# Reading an antibody interface with a putative sulfur carrier protein

The target is a putative sulfur carrier protein from the Terrabacteria group.

Target sequence: MARVLLPSALRPYADGAHELDIEGPTLRDVLDTLRTRSPALERRLRDERGTLRRYVNFYIDGDECRTLDGVDTPLSATTELMIIPAVAGG

Starting antibody Fv, numbered sequentially along each chain: VH: QVQLVQSGAEVKKPGASVKVSCKASGYNFDNYFMNWVRQAPRQGLEWMGMIISLYDKTRYAQKFKDRVTMTRDTSTSTVYMELSSLRSEDTAVYYCARMLQAPEIRGLDYWGQGTLVTVSS VL: DIVMTQTPLSLSVTPGQPASISCRSSESLVRKRGITPFYWYLHKPGQPPQLLIYLASNRYSGVPDRFSGSGSGTDFTLKISRVEAEDVGVYYCMQSRQLPYTFGGGTKVEIK

The predicted pose of the binder on its target:
């Protein structure tokens, strides 16, 4: 299970939870599980085509996933997935 | 406009602690990582660690792990770096620097003005 | 830790002439997908460092187009096509491929 940390704006879609434990060997699998479990929350993270929202960063143990393997980045039981709203420079 | 304003210069004796502040304005404080980088006299830049403001999580360079503490106050948009057990080798200018973490843009894009910490007997 | 080695240590340049600064990392900085977390900074006298180049080759907003970055893997280059007086300072490379983030030792650029 990966530990998924949520910003305050997303907590209403997870019944107020600050974090979730979600099964999945990759980020894609975690998001797919989340789509089944909390579809409103998942919709704020990916579009209908499964593309990650540009205004959301997904940190996997401190590295943003797009600098790793993107949605195919491996996750483990010790992984912290931090969801942080992204803002382009300036 | 983005600004990072640091606390003023400090003079400390060996064995003391120093706490440097960095007040951020002009952007969403919680959405960025704040880094601390120092430069000793006639030396290069040295990364000390970072704080992920949104979650109050820190990552420290191993060299400083036992002596550095980074904290933040979201209500004042301020990050703090405390370095304990000071030595003369800790004399340096200490900078806070924001890390831009957008998918297409990365880097320490805004820096504070620097805080000189002098450690002397 | 990834060691970043810059050459030369200093450079004296006639205004209007090109300059080239090299940085070598002790390990490859490329991530899968081709992302290279490598940066160039300029530290001008009396100012904090400023970001010039991010992800090896991209100019940061407001950086003149006379600056260009290139390289991949372990060998990186910053080029200034025509050095101007405001380009004086110490140039640092940096990697964020892994913690701790590390900087090169710096290259001082002066005007002759």
């Amino acid at each position: 299970m990966a530990r998924v940390l949520l910003p305050s704006a997303l907590r209403p879609y997870a019944d107020g939870a600050h974090e979730l434990d979600i099964e999945g060997p990759t980020l894609r699998d975690v998001l797919d599980t989340l789509r089944t479990r909390s579809p409103a929350l998942e919709r704020r993270l990916r579009d209908e085509r499964g593309t990650l929202r540009r205004y959301v960063n997904f940190y996997i143990d401190g590295d943003e996933c797009r600098t790793l393997d993107g949605v195919d980045t491996p996750l483990s039981a010790t992984t912290e997935l931090m969801i942080i709203p992204a803002v382009a420079g300036g | 406009q983005v600004q990072l304003v640091q606390s003023g210069a400090e003079v400390k004796k060996p064995g003391a602690s120093v706490k440097v502040s960095c007040k951020a304005s002009g952007y969403n404080f919680d959405n960025y990582f704040m880094n601390w980088v120092r430069q000793a006299p006639r030396q290069g830049l040295e990364w000390m660690g970072m704080i992920i403001s949104l979650y109050d999580k820190t990552r420290y360079a191993q060299k400083f792990k036992d002596r550095v503490t980074m904290t933040r106050d979201t209500s004042t948009s301020t990050v703090y770096m405390e370095l304990s057990s000071l030595r003369s080798e800790d004399t340096a200018v200490y900078y806070c620097a924001r890390m831009l973490q957008a998918p297409e843009i990365r880097g320490l894009d805004y820096w504070g003005q620097g805080t000189l910490v002098t450690v002397s007997s | 830790d990834i060691v970043m080695t810059q050459t030369p240590l200093s450079l004296s340049v006639t205004p209007g002439q090109p300059a080239s600064i090299s940085c070598r990392s002790s390990e490859s900085l490329v991530r899968k997908r081709g992302i290279t977390p490598f940066y160039w900074y300029l530290h001008k006298p009396g100012q904090p460092p400023q970001l010039l180049i991010y992800l090896a080759s991209n100019r940061y907003s407001g950086v003149p187009d006379r600056f260009s970055g290139s390289g991949s893997g372990t060998d990186f280059t910053l080029k200034i096509s025509r050095v101007e007086a405001e380009d004086v300072g110490v140039y640092y490379c940096m990697q964020s491929r892994q913690l701790p983030y590390t900087f090169g030792g710096g290259t001082k650029v002066e005007i002759k």

Every structure and binding change here is a computed prediction, not a measurement.

## The VH CDR3 loop

Q: Is it true that VH p.Gln101Asn would leave binding unaffected?

A: No, predicted binding rises sharply, and this variant becomes the incumbent, the best design so far and the base for the next step. VH Gln101 hydrogen-bonds to target Tyr59 and, through its own backbone, to target Asn57. Asparagine keeps the Asn57 bond, trades the other for bonds to the backbone of target Pro85 and Val87, and rests against target Ala86. The same amide on a shorter stem probably fits this stretch better.

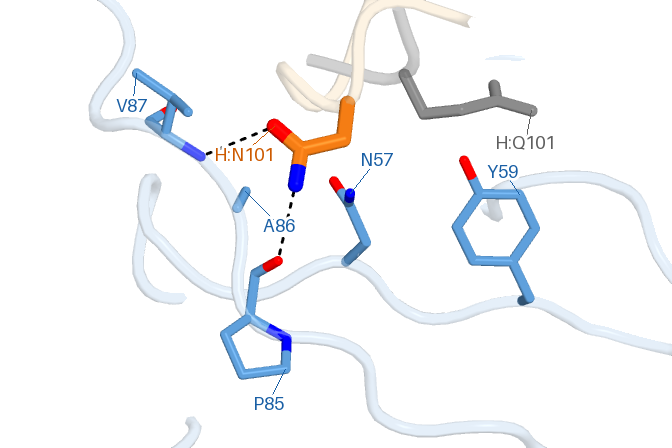
VH p.Gln101Asn, with the old side chain in gray, the new one in orange, and target Asn57, Tyr59, Pro85, Ala86 and Val87 in blue. Only one of the repeated predictions is pictured each time, with dashes for its possible hydrogen bonds; the text goes by what most predictions agree on, which may be fewer bonds.

Q: Is binding preserved in the VH p.Pro103Ala variant?

A: No, it is predicted to fall, so the incumbent stays. VH Pro103 lies against target Arg54 and Arg66, while alanine reaches only Arg66. Proline's ring offers more surface and restricts the backbone, so it may both fill this space and steady the loop.

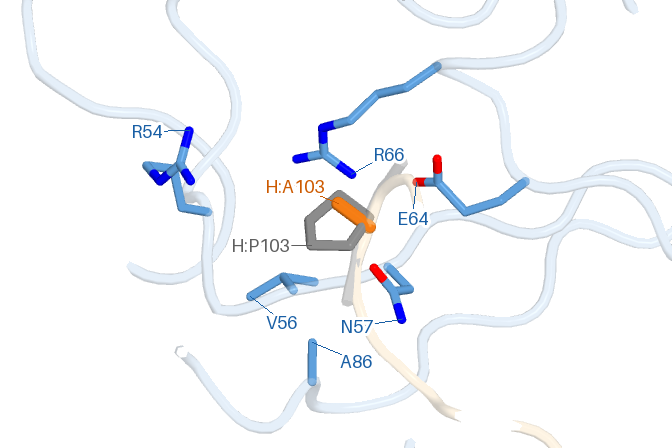
VH p.Pro103Ala with target residues including Arg54, Glu64 and Arg66.

## The CDR1 loops and their neighbours

Q: Would skipping the pair VH p.Asn31Tyr and VH p.Leu100Ala mean missing a better binder?

A: Yes, the pair is predicted to bind better and joins the incumbent. In CDR1, VH Tyr31 meets target Ile84 and Pro85 just as asparagine does, though a ring may suit that nonpolar patch better. VH position 100, in CDR3, has no stable target contact as either leucine or alanine, but neighbouring VH Asn101 gains a hydrogen bond to target Asn57. The mutations arrive together, so neither can claim the credit.

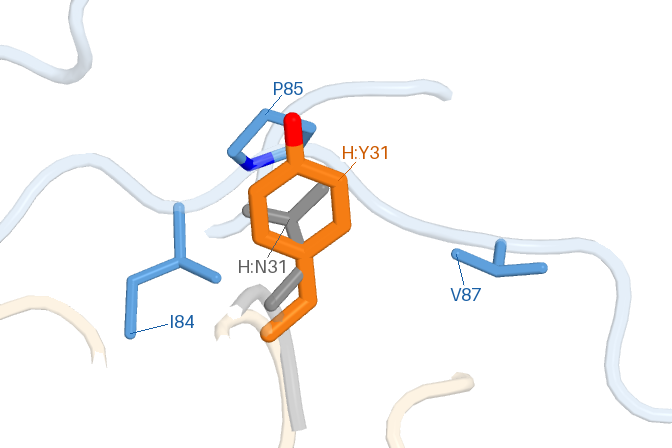
VH p.Asn31Tyr with target Ile84, Pro85 and Val87.

Q: Does VL p.Pro37Leu damage the interface?

A: No, predicted binding holds, but without a gain the mutation is left behind. Proline at this CDR1 position makes no lasting contact with the target, whereas leucine reaches target Thr67. An added contact need not make a better design.

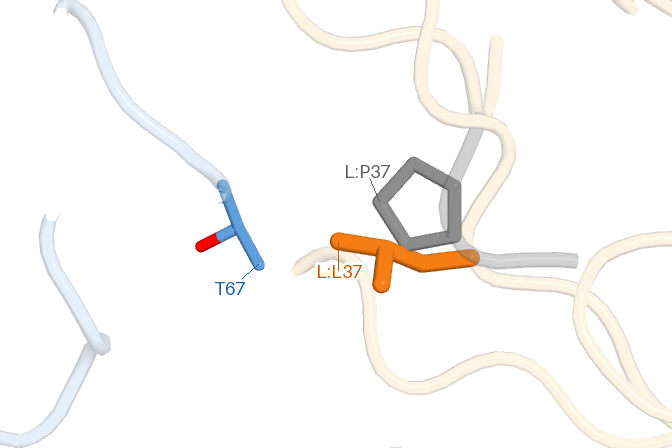
VL p.Pro37Leu with target Thr67.

Q: Does combining VH p.Tyr55Ile with VL p.Lys32Glu improve binding?

A: No, the prediction is a large regression, and the incumbent stands. In CDR2, VH Tyr55 hydrogen-bonds to the backbone of target Leu5 and Ile83 and nestles among target Leu5, Leu6, Met82, Ile83 and Ile84. In CDR1, VL Lys32 forms a salt bridge with target Asp69.

The variant cannot be placed reliably on the target, so its contacts are unknown. Isoleucine lacks tyrosine's ring and hydroxyl, and glutamate would bring a negative charge toward an aspartate. Either or both could be responsible.

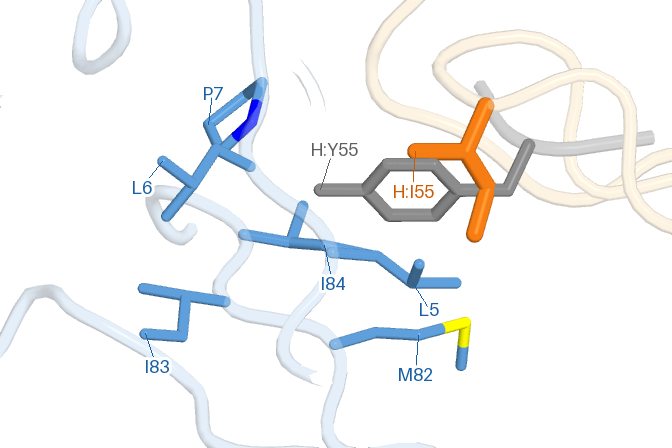
VH p.Tyr55Ile with target Leu5, Leu6, Pro7, Met82, Ile83 and Ile84.

Q: What does VH p.Tyr32Ser do to the strength of the complex?

A: It weakens the modelled complex and is not kept. VH Tyr32, in CDR1, leans on target Val87, while serine finds no consistent partner. VH Tyr31 picks up a contact with that valine, but apparently cannot make up for the missing ring.

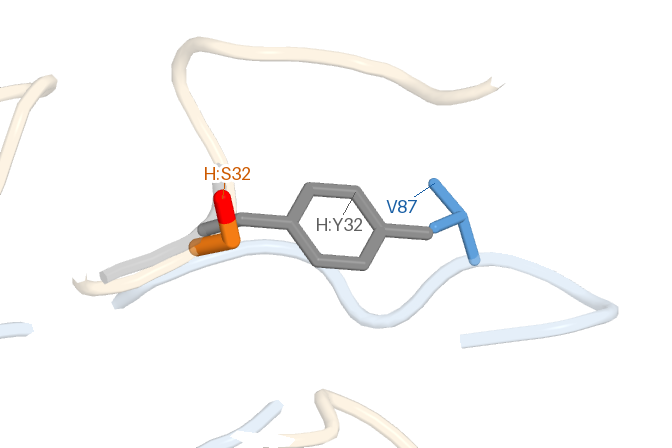
VH p.Tyr32Ser with target Val87.

Q: Would VH p.Phe33Tyr leave binding unaffected?

A: Yes, predicted binding is essentially unchanged, and the incumbent keeps phenylalanine. Either ring at this CDR1 position sits against target Tyr59, with tyrosine exchanging a contact with target Met82 for one with Gly62. Elsewhere, VH Glu104 gains a salt bridge to target Arg54 and VL Arg31 loses its packing against target Thr67, with no evident net benefit.

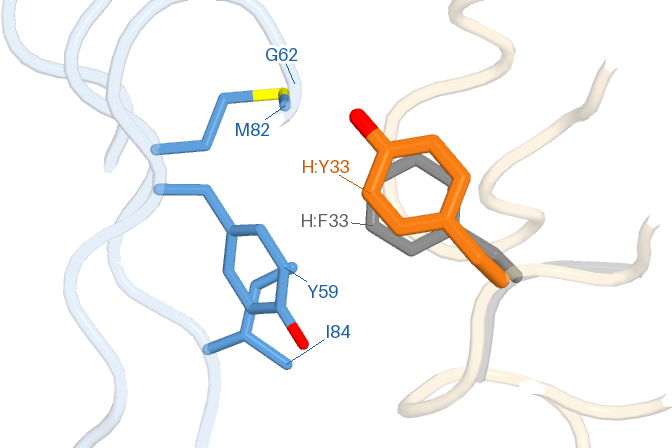
VH p.Phe33Tyr with target Tyr59, Gly62, Met82 and Ile84.

## Around VH CDR2 and CDR3

Q: Does the VH p.Tyr55Trp variant preserve binding?

A: No, computed binding is greatly reduced, so tyrosine stays. Tryptophan still covers target Leu5, Leu6, Met82 and Ile84 and also reaches Pro7, but the hydrogen bonds to the backbone of target Leu5 and Ile83 disappear. This suggests that the site needs more than hydrophobic bulk: it favors a ring of tyrosine's shape that presents a hydroxyl to the backbone.

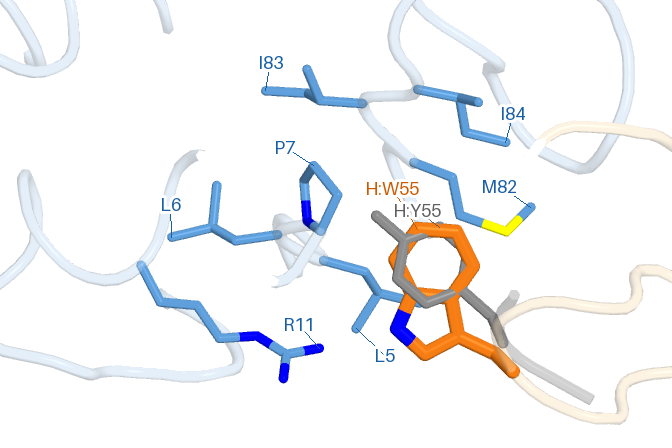
VH p.Tyr55Trp with target residues including Leu5, Pro7, Met82 and Ile83.

Q: Would leaving out the pair VH p.Ala102Thr and VH p.Pro103Arg mean missing a better binder?

A: No, predicted binding declines, and neither is carried forward. VH Ala102 only grazes target Val87 and Gly89, while threonine makes fuller contact with both. VH Arg103 reaches target Arg54 but replaces proline's packing against target Arg66 with a close approach of positive charges. Repulsion and a looser loop are plausible causes, although this step cannot separate the two mutations.

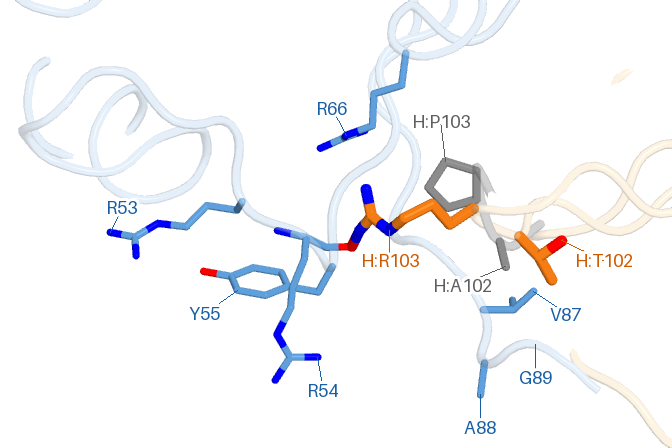
VH p.Ala102Thr and VH p.Pro103Arg with target residues including Arg54, Arg66, Val87 and Gly89.

Q: Do VH p.Ala102Asp and VL p.Lys32Ser together harm the interface?

A: No, binding is expected to stay about level, and the incumbent remains. Aspartate at VH position 102 gives up alanine's faint contact with the target. VL Ser32 hydrogen-bonds to target Asp69 in place of lysine's salt bridge. That bridge seems replaceable, at least in this pairing.

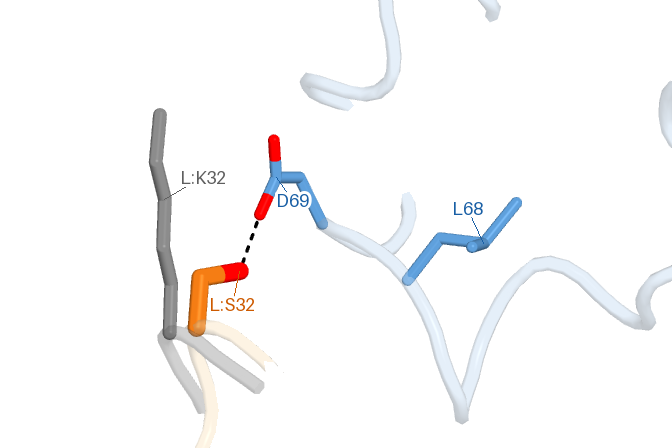
VL p.Lys32Ser with target Leu68 and Asp69.

Q: Does VH p.Leu54Trp represent an improvement?

A: No, predicted binding is far worse, and leucine is retained. Both side chains at this CDR2 position touch target Pro7 and Ile84, so the contacts do not explain the drop. Tryptophan may simply be too bulky to sit comfortably beside VH Tyr55.

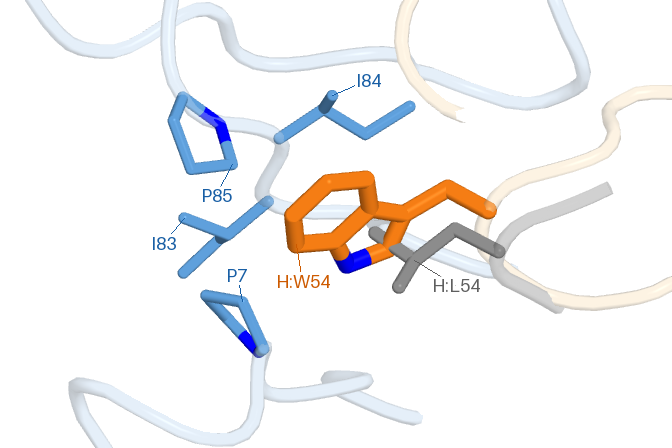
VH p.Leu54Trp with target Pro7, Ile83, Ile84 and Pro85.

## Around the edges of the interface

Q: How does VL p.Tyr101Asn change the strength of the complex?

A: Nothing notable happens in the prediction, and the mutation is not adopted. Neither residue at this CDR3 position engages the target consistently, which may be why such a different side chain is tolerated.

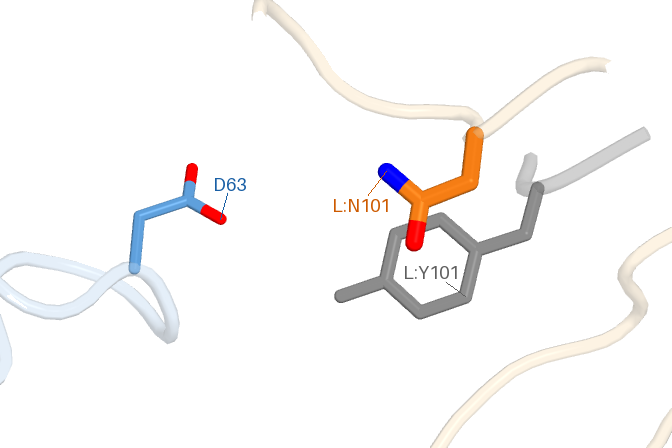
VL p.Tyr101Asn with target Asp63.

Q: Is it true that VH p.Tyr32Phe makes no difference to binding?

A: Yes, essentially none is predicted, so the incumbent keeps tyrosine. Phenylalanine maintains the contact with target Val87 and adds target Gly90. Set beside the loss with serine, this suggests that the ring matters here and the hydroxyl is dispensable.

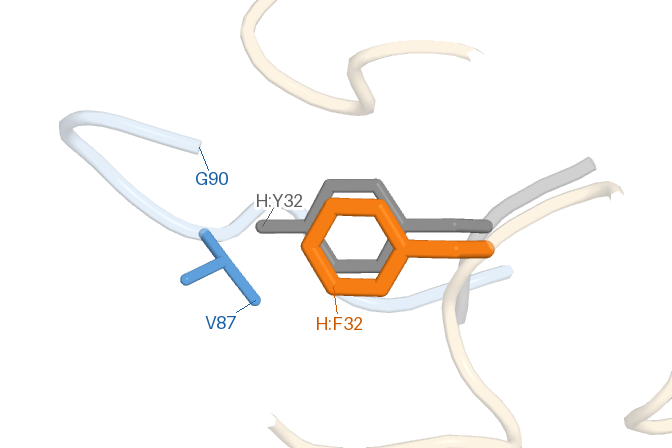
VH p.Tyr32Phe with target Val87 and Gly90.

Q: Is binding preserved with VL p.Arg33Met?

A: Yes, modelled binding is about the same, leaving the incumbent in place. Arginine and methionine at this CDR1 position both lie against target Asp69, though VL Ile35 loses touch with target Thr67 in the variant. The arginine makes no salt bridge here, so its charge probably contributes little.

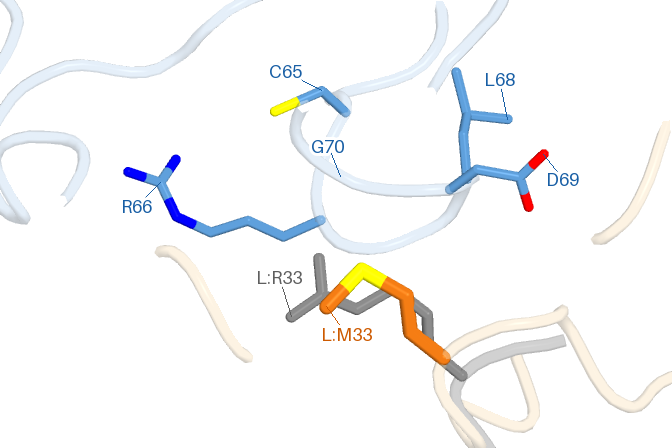
VL p.Arg33Met with target residues including Leu68 and Asp69.

Q: Would passing over VH p.Ile105Val mean missing a better binder?

A: Yes, it is predicted to bind better and becomes the incumbent. In CDR3, VH Ile105 just brushes target Gly89, and valine has no stable contact, so the benefit is probably indirect. VH Asn101 gains a hydrogen bond to target Tyr59 and packs against target Tyr59 and Ile84, while letting go of target Ala86 and Val87. VH Tyr31 also loses its contact with target Ile84. The smaller side chain may let the loop settle differently.

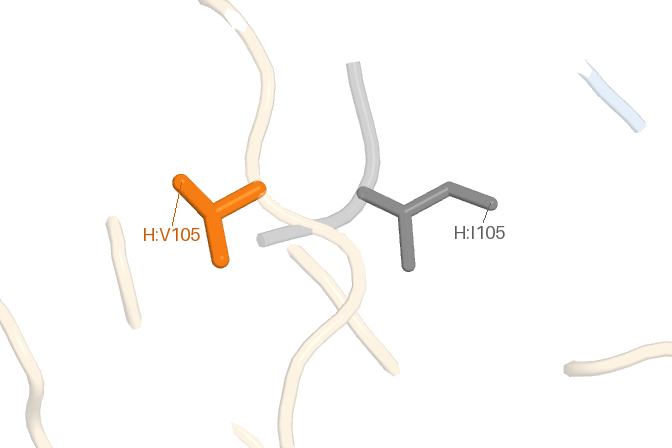
VH p.Ile105Val, with the previous binder overlaid on the new pose and no target residue near enough to draw.

## The whole interface

The best design carries VH p.Asn31Tyr, p.Leu100Ala, p.Gln101Asn and p.Ile105Val, with VL unchanged. Its interface is modelled with confidence, and its predicted binding is far better than the starting design's.

Final sequence: VH: QVQLVQSGAEVKKPGASVKVSCKASGYNFDYYFMNWVRQAPRQGLEWMGMIISLYDKTRYAQKFKDRVTMTRDTSTSTVYMELSSLRSEDTAVYYCARMANAPEVRGLDYWGQGTLVTVSS VL: DIVMTQTPLSLSVTPGQPASISCRSSESLVRKRGITPFYWYLHKPGQPPQLLIYLASNRYSGVPDRFSGSGSGTDFTLKISRVEAEDVGVYYCMQSRQLPYTFGGGTKVEIK

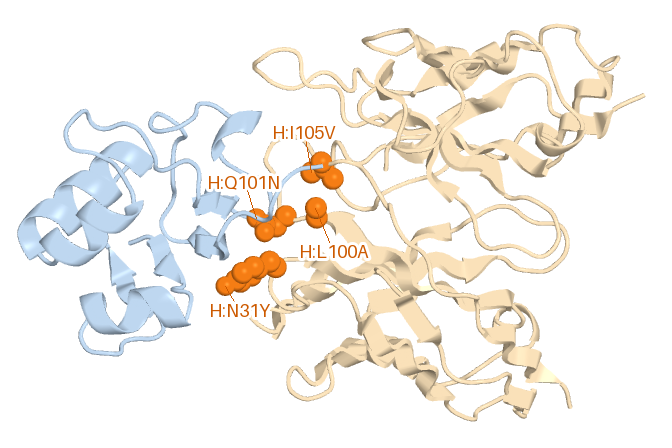
The final complex, with the target in pale blue, the binder in pale orange and the side chains that differ from the start as orange spheres.

The predictions favor a close fit to the target's hydrophobic patch around Leu5 and Met82 to Pro85. That means tyrosine at VH 55, for packing and hydrogen bonds to the target backbone, with leucine at VH 54. They also favor an aromatic ring at VH 32 against target Val87, and accept either phenylalanine or tyrosine at VH 33 against target Tyr59.

In VH CDR3, they favor asparagine at 101, bonding to target Asn57, Tyr59 and the Pro85 backbone, along with proline at 103 and valine at 105. VH Tyr31 and Ala100 are supported only as a pair. Salt bridges join VH Lys57 to target Glu80, VL Arg31 to target Asp63 and VL Lys32 to target Asp69, though the first two are untested and the third appears replaceable.

The predictions argue against tryptophan at VH 54 or 55, serine at VH 32 and alanine at VH 103. Isoleucine at VH 55 and like charges facing the target, as with VH Arg103 or VL Glu32, also look risky, though each appears only alongside another mutation.